# Mutating a minibinder against a Streptomyces DUF3558 domain-containing protein

Target sequence: MRRRTLTNTATGLATAVLLLGAAACAGGTGDRDEKDHEAVACAHGTYAWSGIVREQRLTGLADPITLTKKKDFVSGVIRPLKGVSYKPHVTSTGPGVRAADAIKALGRRLGTREPLGDPSEPAEPEKTPSHFDYDTMGLEGPYYVWHSVGLVEADFTYTCRGGAKPVRGHVVTWETVGGGFLPCGDRVTEGPSGKTDAAARAAARKLCPAGSPAAKSA

Starting binder sequence: MKKLPKNPHFMIPQPNGKDIEVIDLDDVDYTVEKVGDRDRITAKVEYPDGRTRIIIMEYKSLN

Structure prediction before any mutation:
Amino acid sequence: MRRRTLTNTATGLATAVLLLGAAACAGGTGDRDEKDHEAVACAHGTYAWSGIVREQRLTGLADPITLTKKKDFVSGVIRPLKGVSYKPHVTSTGPGVRAADAIKALGRRLGTREPLGDPSEPAEPEKTPSHFDYDTMGLEGPYYVWHSVGLVEADFTYTCRGGAKPVRGHVVTWETVGGGFLPCGDRVTEGPSGKTDAAARAAARKLCPAGSPAAKSA
Amino acid sequence: MKKLPKNPHFMIPQPNGKDIEVIDLDDVDYTVEKVGDRDRITAKVEYPDGRTRIIIMEYKSLN
């Protein structure tokens, strides 16, 4: 009722590469001006994105909860899963790609209002349990409660101006933290990306009674 | 903490028990309070029928 998030677009856009490539390739293997053009062109090259994946990664779980109609609130603690990492990183086949710049370009391609996770920030997994306190609104039954991080992965081709060979690479980063508090009596549903939430599936599988709709659809 | 992701979201059942809603902090009134190494978010969700729901959640501060 309040909001359903269905607006995610995962399709890469492979535009403008030919325009810059054509301008850059005019010289062939000429050496005299190539260094000046490479410095400028690599600073102002273009990214073509493909294989964009946006997926929630489970990072924490609460103990199983059963609501009754006699309580207005439920409180608990979401404990971090061990061994989970979401540190941002970028790999590439050649020079000229700075990780922070690639991540910023991906954020622009995705239309995010805030920066994606920056590899220069500390990226330790969450280690401290998180408190929660939810108004139950008179609902009842078994529930699963989790935390997650919205991972973003994408492949790229980076084309420098000035005839330099294109550089290919891969970005891993994150855009959101998230979670949920959902009934085991319902099938696992779509998350903010318009896809079945992978963290919700994992949480339901771990926390819901066997045979429940959420566990069966996980 | 400067790196709280811009779109913390939380999936909760609507009061009718049948529909799921996604709470984006961009769409609700909320406050943030530091509690040790965590950010405590208190969100107030208002419904057209005049009811409100209080949701408190904590996330590790990223700075």

All structures and outcomes here are computed predictions, with none measured in an experiment.

## Variant 1: I55P

Problem: The starting binder is the first reference, meaning the best design so far. What does I55P, in its fifth strand, do?

Solution: Predicted affinity decreases. I55 packs against target Y134, whereas the proline variant has no reliable pose. Proline probably distorts a strand whose neighbouring residues, I54 and I56, pair with the target's backbone. The reference stays.

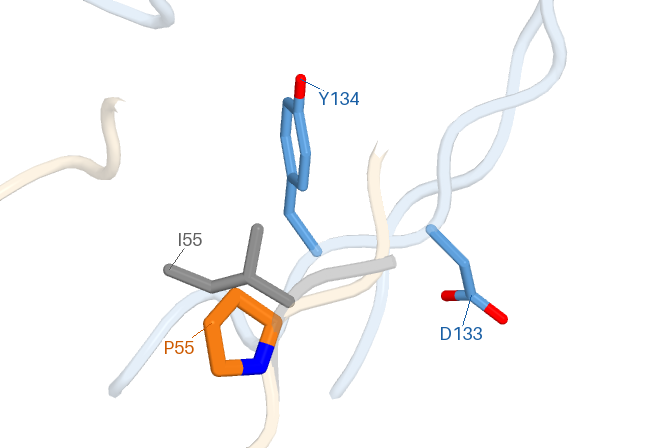
I55P is overlaid on the reference pose near target D133 and Y134, with the old side chain gray, the new one orange and target residues blue. Here and below, any dashes link polar atoms that lie close in one sampled model; only those that persist from model to model count as bonds in the text.

## Variant 2: N7G/R38K

Problem: How does the binder fare with N7G in a loop and R38K in strand 4?

Solution: Predicted affinity increases greatly, making this the reference. Binder position 7 only grazes target T176 and V177, before and after. R38 merely brushes target T128, P129 and S130, but in the shifted pose K38 forms a salt bridge with target E126 and hydrogen bonds to T128 and S130. Lysine's compact charged tip seems to suit this polar patch, although glycine's flexibility may also contribute.

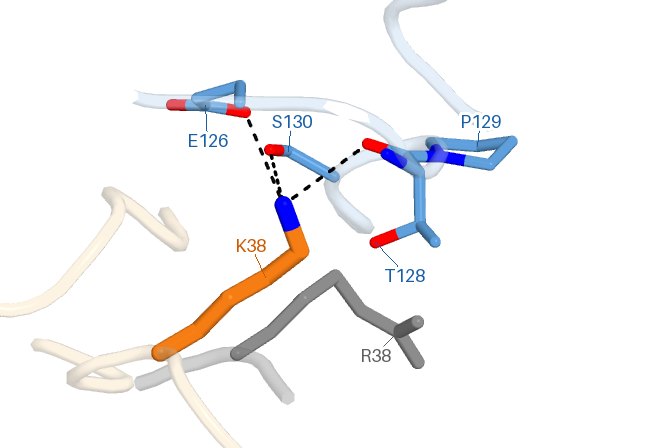
R38K is shown with target E126, T128, P129 and S130.

## Variant 3: Q14L

Problem: What follows from making binder loop residue 14 hydrophobic with Q14L?

Solution: Predicted affinity is essentially unchanged. Glutamine and leucine both just skim target L139, so the new side chain probably buries little surface. Q14 is retained.

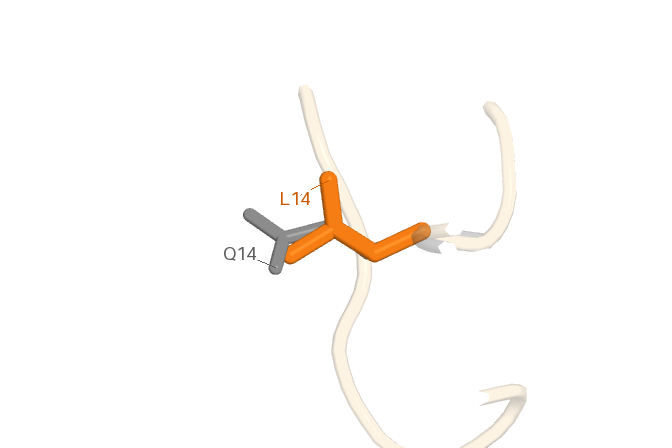
Q14L is shown, with no target residue near enough to draw.

## Variant 4: F10H/D37E

Problem: What is the effect of F10H in binder strand 1 together with D37E in a loop?

Solution: The pair is expected to hurt badly and is discarded. In the reference, F10 rests on target Y134, G179 and G180, while D37 hardly reaches target T128. The variant has no dependable pose. Glycines leave a flat surface for a hydrophobic ring to cover, so the smaller, more polar histidine is the likelier cause, though neither mutation is tested alone.

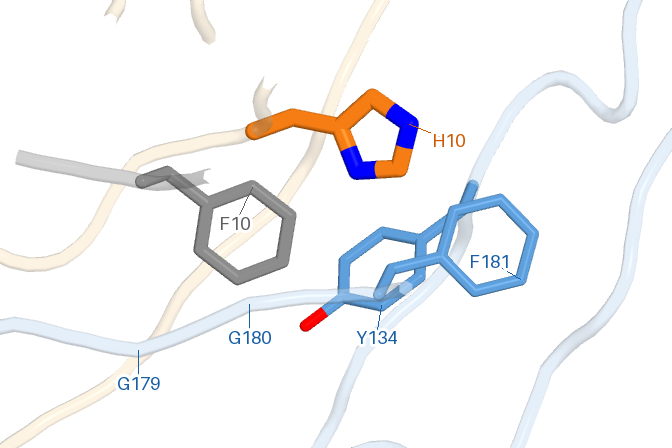
F10H is overlaid on the reference pose beside target Y134, G179, G180 and F181.

## Variant 5: H9L/D19F

Problem: How do H9L in binder strand 1 and D19F in a loop affect the design?

Solution: Predicted affinity decreases sharply, so the reference stands. H9 pairs through its backbone with target V177 and G179, and D19 has no lasting target contact. No trustworthy pose emerges for the variant. Leucine could make the same backbone bonds, so the contacts leave this loss unexplained.

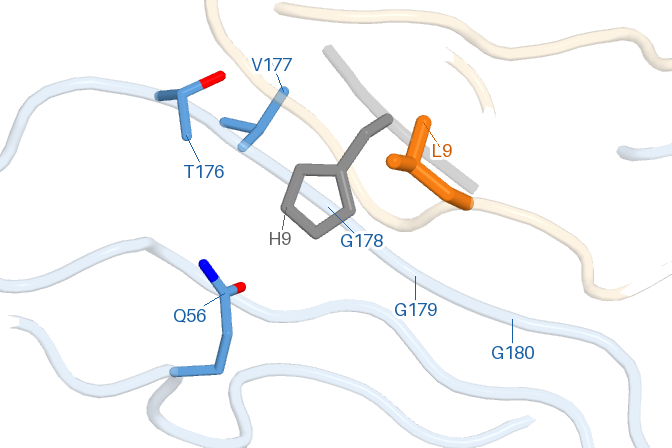
H9L is overlaid on the reference pose near target T176 through G180.

## Variant 6: D26P/E58R

Problem: What happens with D26P in a binder loop and E58R in strand 5?

Solution: A large decrease in predicted affinity rules the pair out. D26 has a salt bridge with target R113, which proline loses. E58 hydrogen bonds to target S130 and H131, whereas R58 only leans on H131. The pose moves, and binder H9 gains packing on target G178. Both acidic residues appear useful, but their contributions cannot be separated.

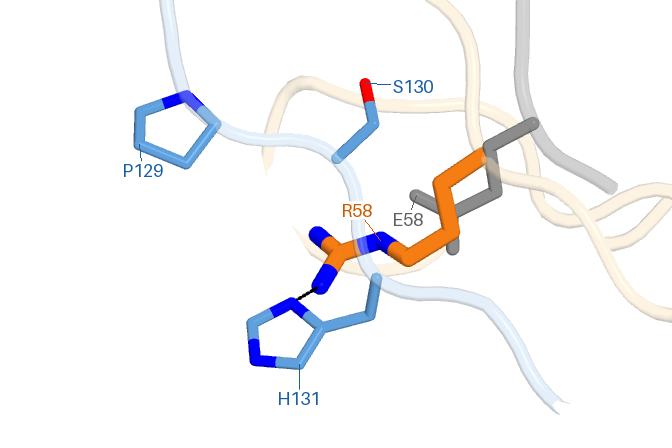
E58R is shown with target P129, S130 and H131.

## Variant 7: P5H

Problem: What does P5H, in the binder's N-terminal loop, do?

Solution: It is expected to help and joins the reference. Neither proline nor histidine holds a consistent target contact in this comparison, so contacts do not explain the gain. Removing proline may let the loop settle differently.

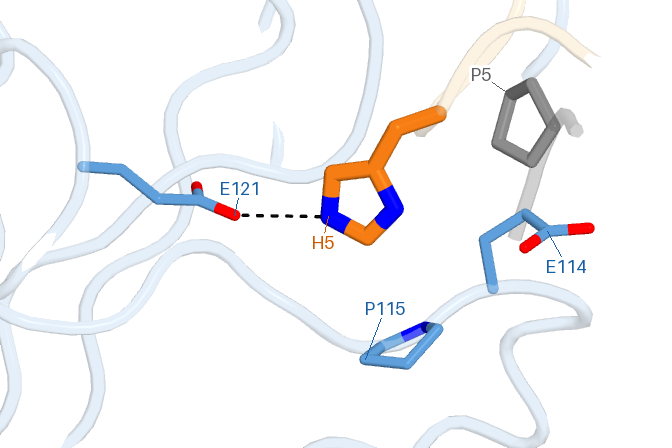
P5H is shown near target E114, P115 and E121, with the old binder overlaid on the new pose.

## Variant 8: K3Y/I55Y

Problem: How does the binder respond to tyrosines in its first loop and fifth strand, K3Y/I55Y?

Solution: Predicted affinity decreases steeply, and neither is kept. K3 packs on target E114 and I55 on target Y134, but neither tyrosine finds a stable contact. As the pose shifts, binder R51, R53 and I54 lose contacts with target M137, D135 and F73, respectively. A bulky ring at 55 may dislodge this stretch, although K3Y could share the blame.

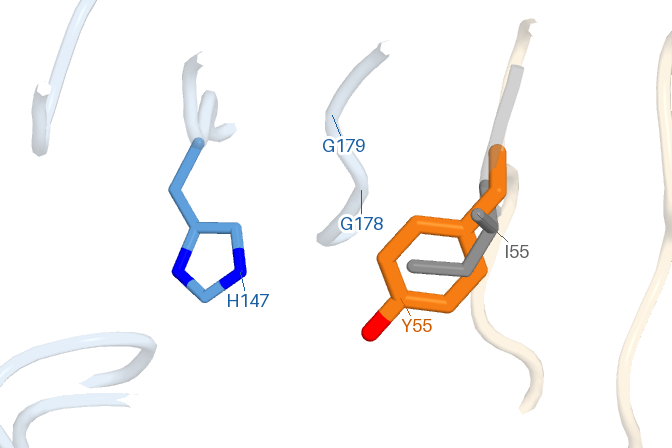
I55Y is shown near target H147, G178 and G179, with the old binder overlaid on the new pose.

## Variant 9: F10Q/M57D

Problem: What comes of the polar mutations F10Q/M57D in binder strands 1 and 5?

Solution: They are expected to hurt severely and are dropped. F10 covers target Y134 and G179 through F181, while M57 lightly touches target H131 and Y134. The variant cannot be placed with confidence. Glutamine removes the ring, and aspartate is a poor strand former, so either could be responsible.

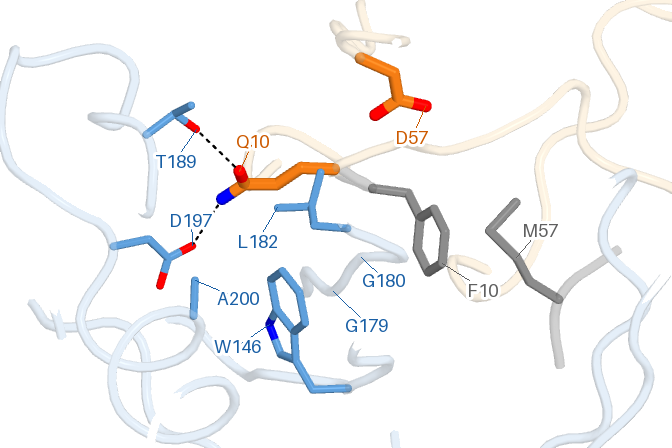
F10Q/M57D is shown with target residues including W146, G179, G180 and L182.

## Variant 10: F10Y

Problem: What does adding a hydroxyl to the binder's strand 1 ring, F10Y, do?

Solution: Predicted affinity decreases, so F10 stays. Y10 still packs on target Y134, G179 and G180 and adds hydrogen bonds to Y134 and the G180 backbone, but loses F181. Elsewhere, binder D24 gains a salt bridge with target R113, and binder E58 a backbone bond with target H131. Extra bonds need not improve a design: burying the hydroxyl may cost more than they repay.

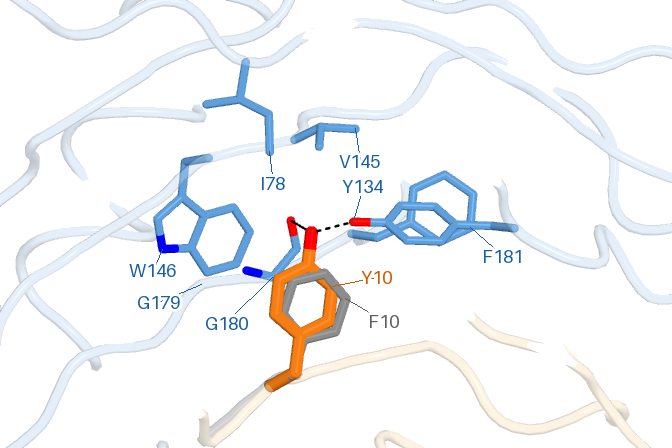
F10Y is shown with target residues including Y134, G179, G180 and F181.

## Variant 11: H5F/R53N

Problem: How does H5F in the binder's first loop fare alongside R53N in strand 5?

Solution: Predicted affinity decreases markedly, leaving the reference in place. Binder position 5 has no persistent contact either way. N53 keeps arginine's hydrogen bond to the target D135 backbone and its packing on M137, but no longer packs on D135. Binder I54 loses target F73, while binder E58 gains a backbone bond with target H131. Arginine's length and charge may matter beside the acidic D135, though H5F also removes an earlier beneficial mutation.

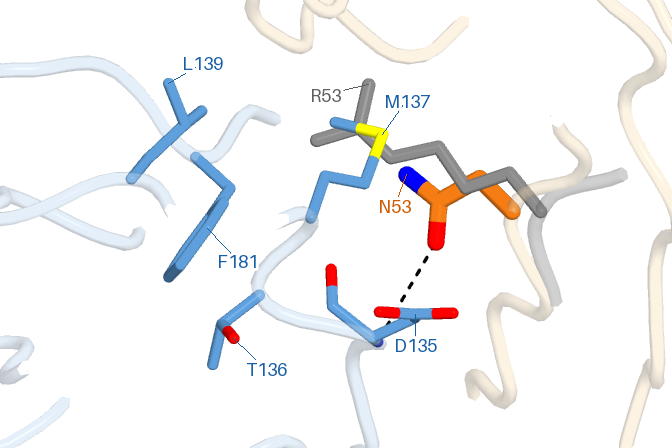
R53N is shown with target residues including D135, T136 and M137.

## Variant 12: F10Y/M57S

Problem: What happens when the binder's F10Y is joined by M57S in strand 5?

Solution: This combination is expected to hurt greatly and is set aside. F10's packing around target Y134 and M57's light touch on target H131 and Y134 give way to an uncertain pose. F10Y alone costs less against the same reference, suggesting that serine adds damage. M57 may support the binder's own fold.

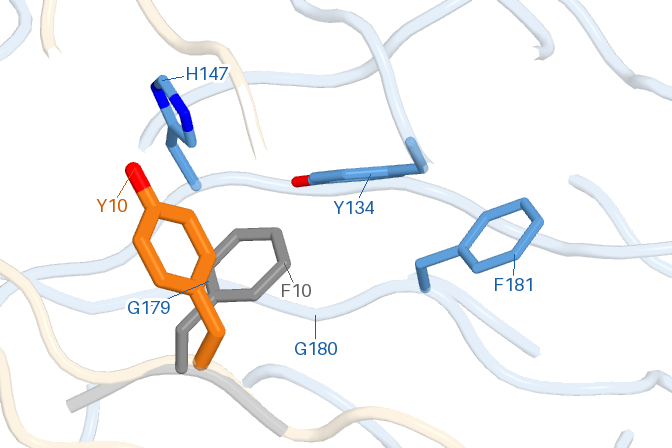
F10Y is shown with target Y134, H147, G179, G180 and F181.

## Variant 13: H9K/L62Q

Problem: What is the effect of H9K in binder strand 1 with L62Q near the C-terminus?

Solution: Predicted affinity increases, and both mutations enter the reference. K9 preserves the backbone bonds to target V177 and G179 while trading histidine's packing on target P192 for T176. L62 lies against target W174, whereas Q62 only brushes V177. Lysine's flexible chain may fit the strand edge better, but neither mutation can be credited alone.

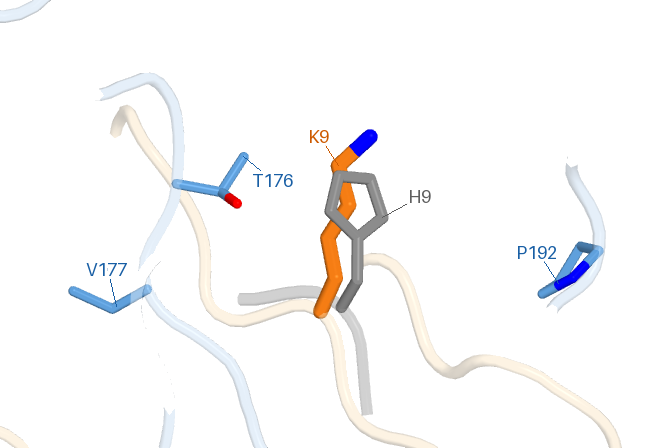
H9K is shown with target T176, V177 and P192.

## Variant 14: I56V/M57F

Problem: How do the adjacent mutations I56V/M57F in binder strand 5 fare?

Solution: They are expected to hurt and are not adopted. V56 keeps isoleucine's backbone bond and packing with target D133. F57, like methionine, only skims target H131 and Y134, now grazing F132 too. Such similar contacts offer no clear explanation.

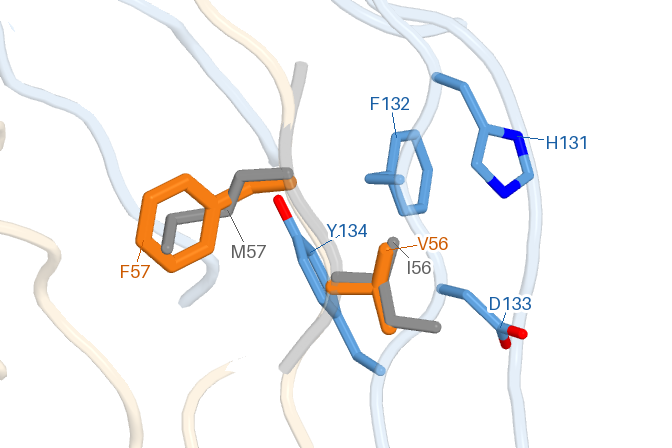
I56V/M57F is shown with target H131, F132, D133 and Y134.

## Variant 15: F10V/R53N

Problem: What results from shortening side chains in binder strands 1 and 5 with F10V/R53N?

Solution: Predicted affinity decreases drastically, so the reference holds. F10 covers target Y134 and G179 through F181, and R53 engages target D135 and M137, but the variant has no convincing pose. Valine is probably too small to replace the ring, although R53N also appears in another unfavorable pair.

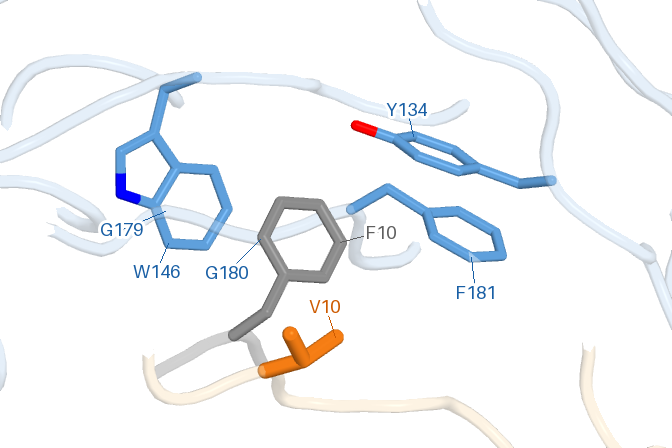
F10V is overlaid on the reference pose near target Y134, W146 and G179 through F181.

## Variant 16: K3I/M57F

Problem: What does K3I in the binder's first loop do together with M57F in strand 5?

Solution: A decrease in predicted affinity leaves the reference unchanged. I3 loses lysine's faint contact with target E114, and F57 again only grazes target H131, F132 and Y134. Binder I20 gains packing on target T189, while binder Y59 loses target G178. Both M57F variants fall behind, which casts suspicion on phenylalanine without isolating it.

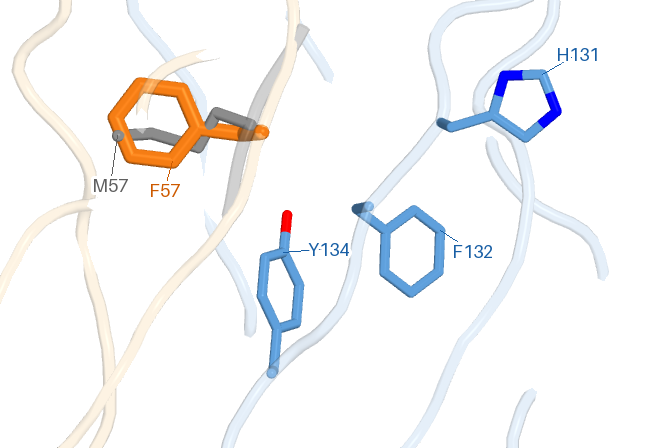
M57F is shown with target H131, F132 and Y134.

## The final design

Variant 13 is the best overall. It carries P5H/N7G/H9K/R38K/L62Q and has a confidently modelled interface, with predicted affinity far above the start.

Final binder sequence: MKKLHKGPKFMIPQPNGKDIEVIDLDDVDYTVEKVGDKDRITAKVEYPDGRTRIIIMEYKSQN

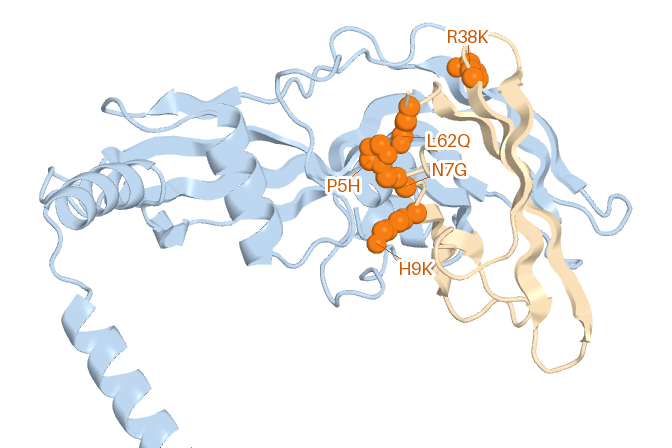
The final complex shows the target in pale blue, the binder in pale orange and the mutated side chains as orange spheres.

## What this target wants

The predictions favor a binder that pairs with two target strands. Binder K9 and M11 make backbone bonds along target V177 to F181, while binder I54, I56 and E58 do so along target S130 to D135. Hydrophobic side chains accompany this pairing, with binder F10 and I55 on target Y134, and binder M11 on target W146 and L182. Phenylalanine is preferred at 10, where even tyrosine lowers predicted affinity.

Around this core, the favored binder has K38 at target E126, T128 and S130, a long basic R53 at target D135 and M137, and acidic residues at 26 and 58, although the evidence for each comes from paired mutations. Histidine is favored over proline at binder position 5. In the final model, H5 packs on target E114, and its unmutated neighbour K6 forms a salt bridge with target E121.

The predictions argue against proline at binder position 55 and, less directly, against tyrosine there, smaller or polar residues at 10, and replacing M57, however slight its target contact.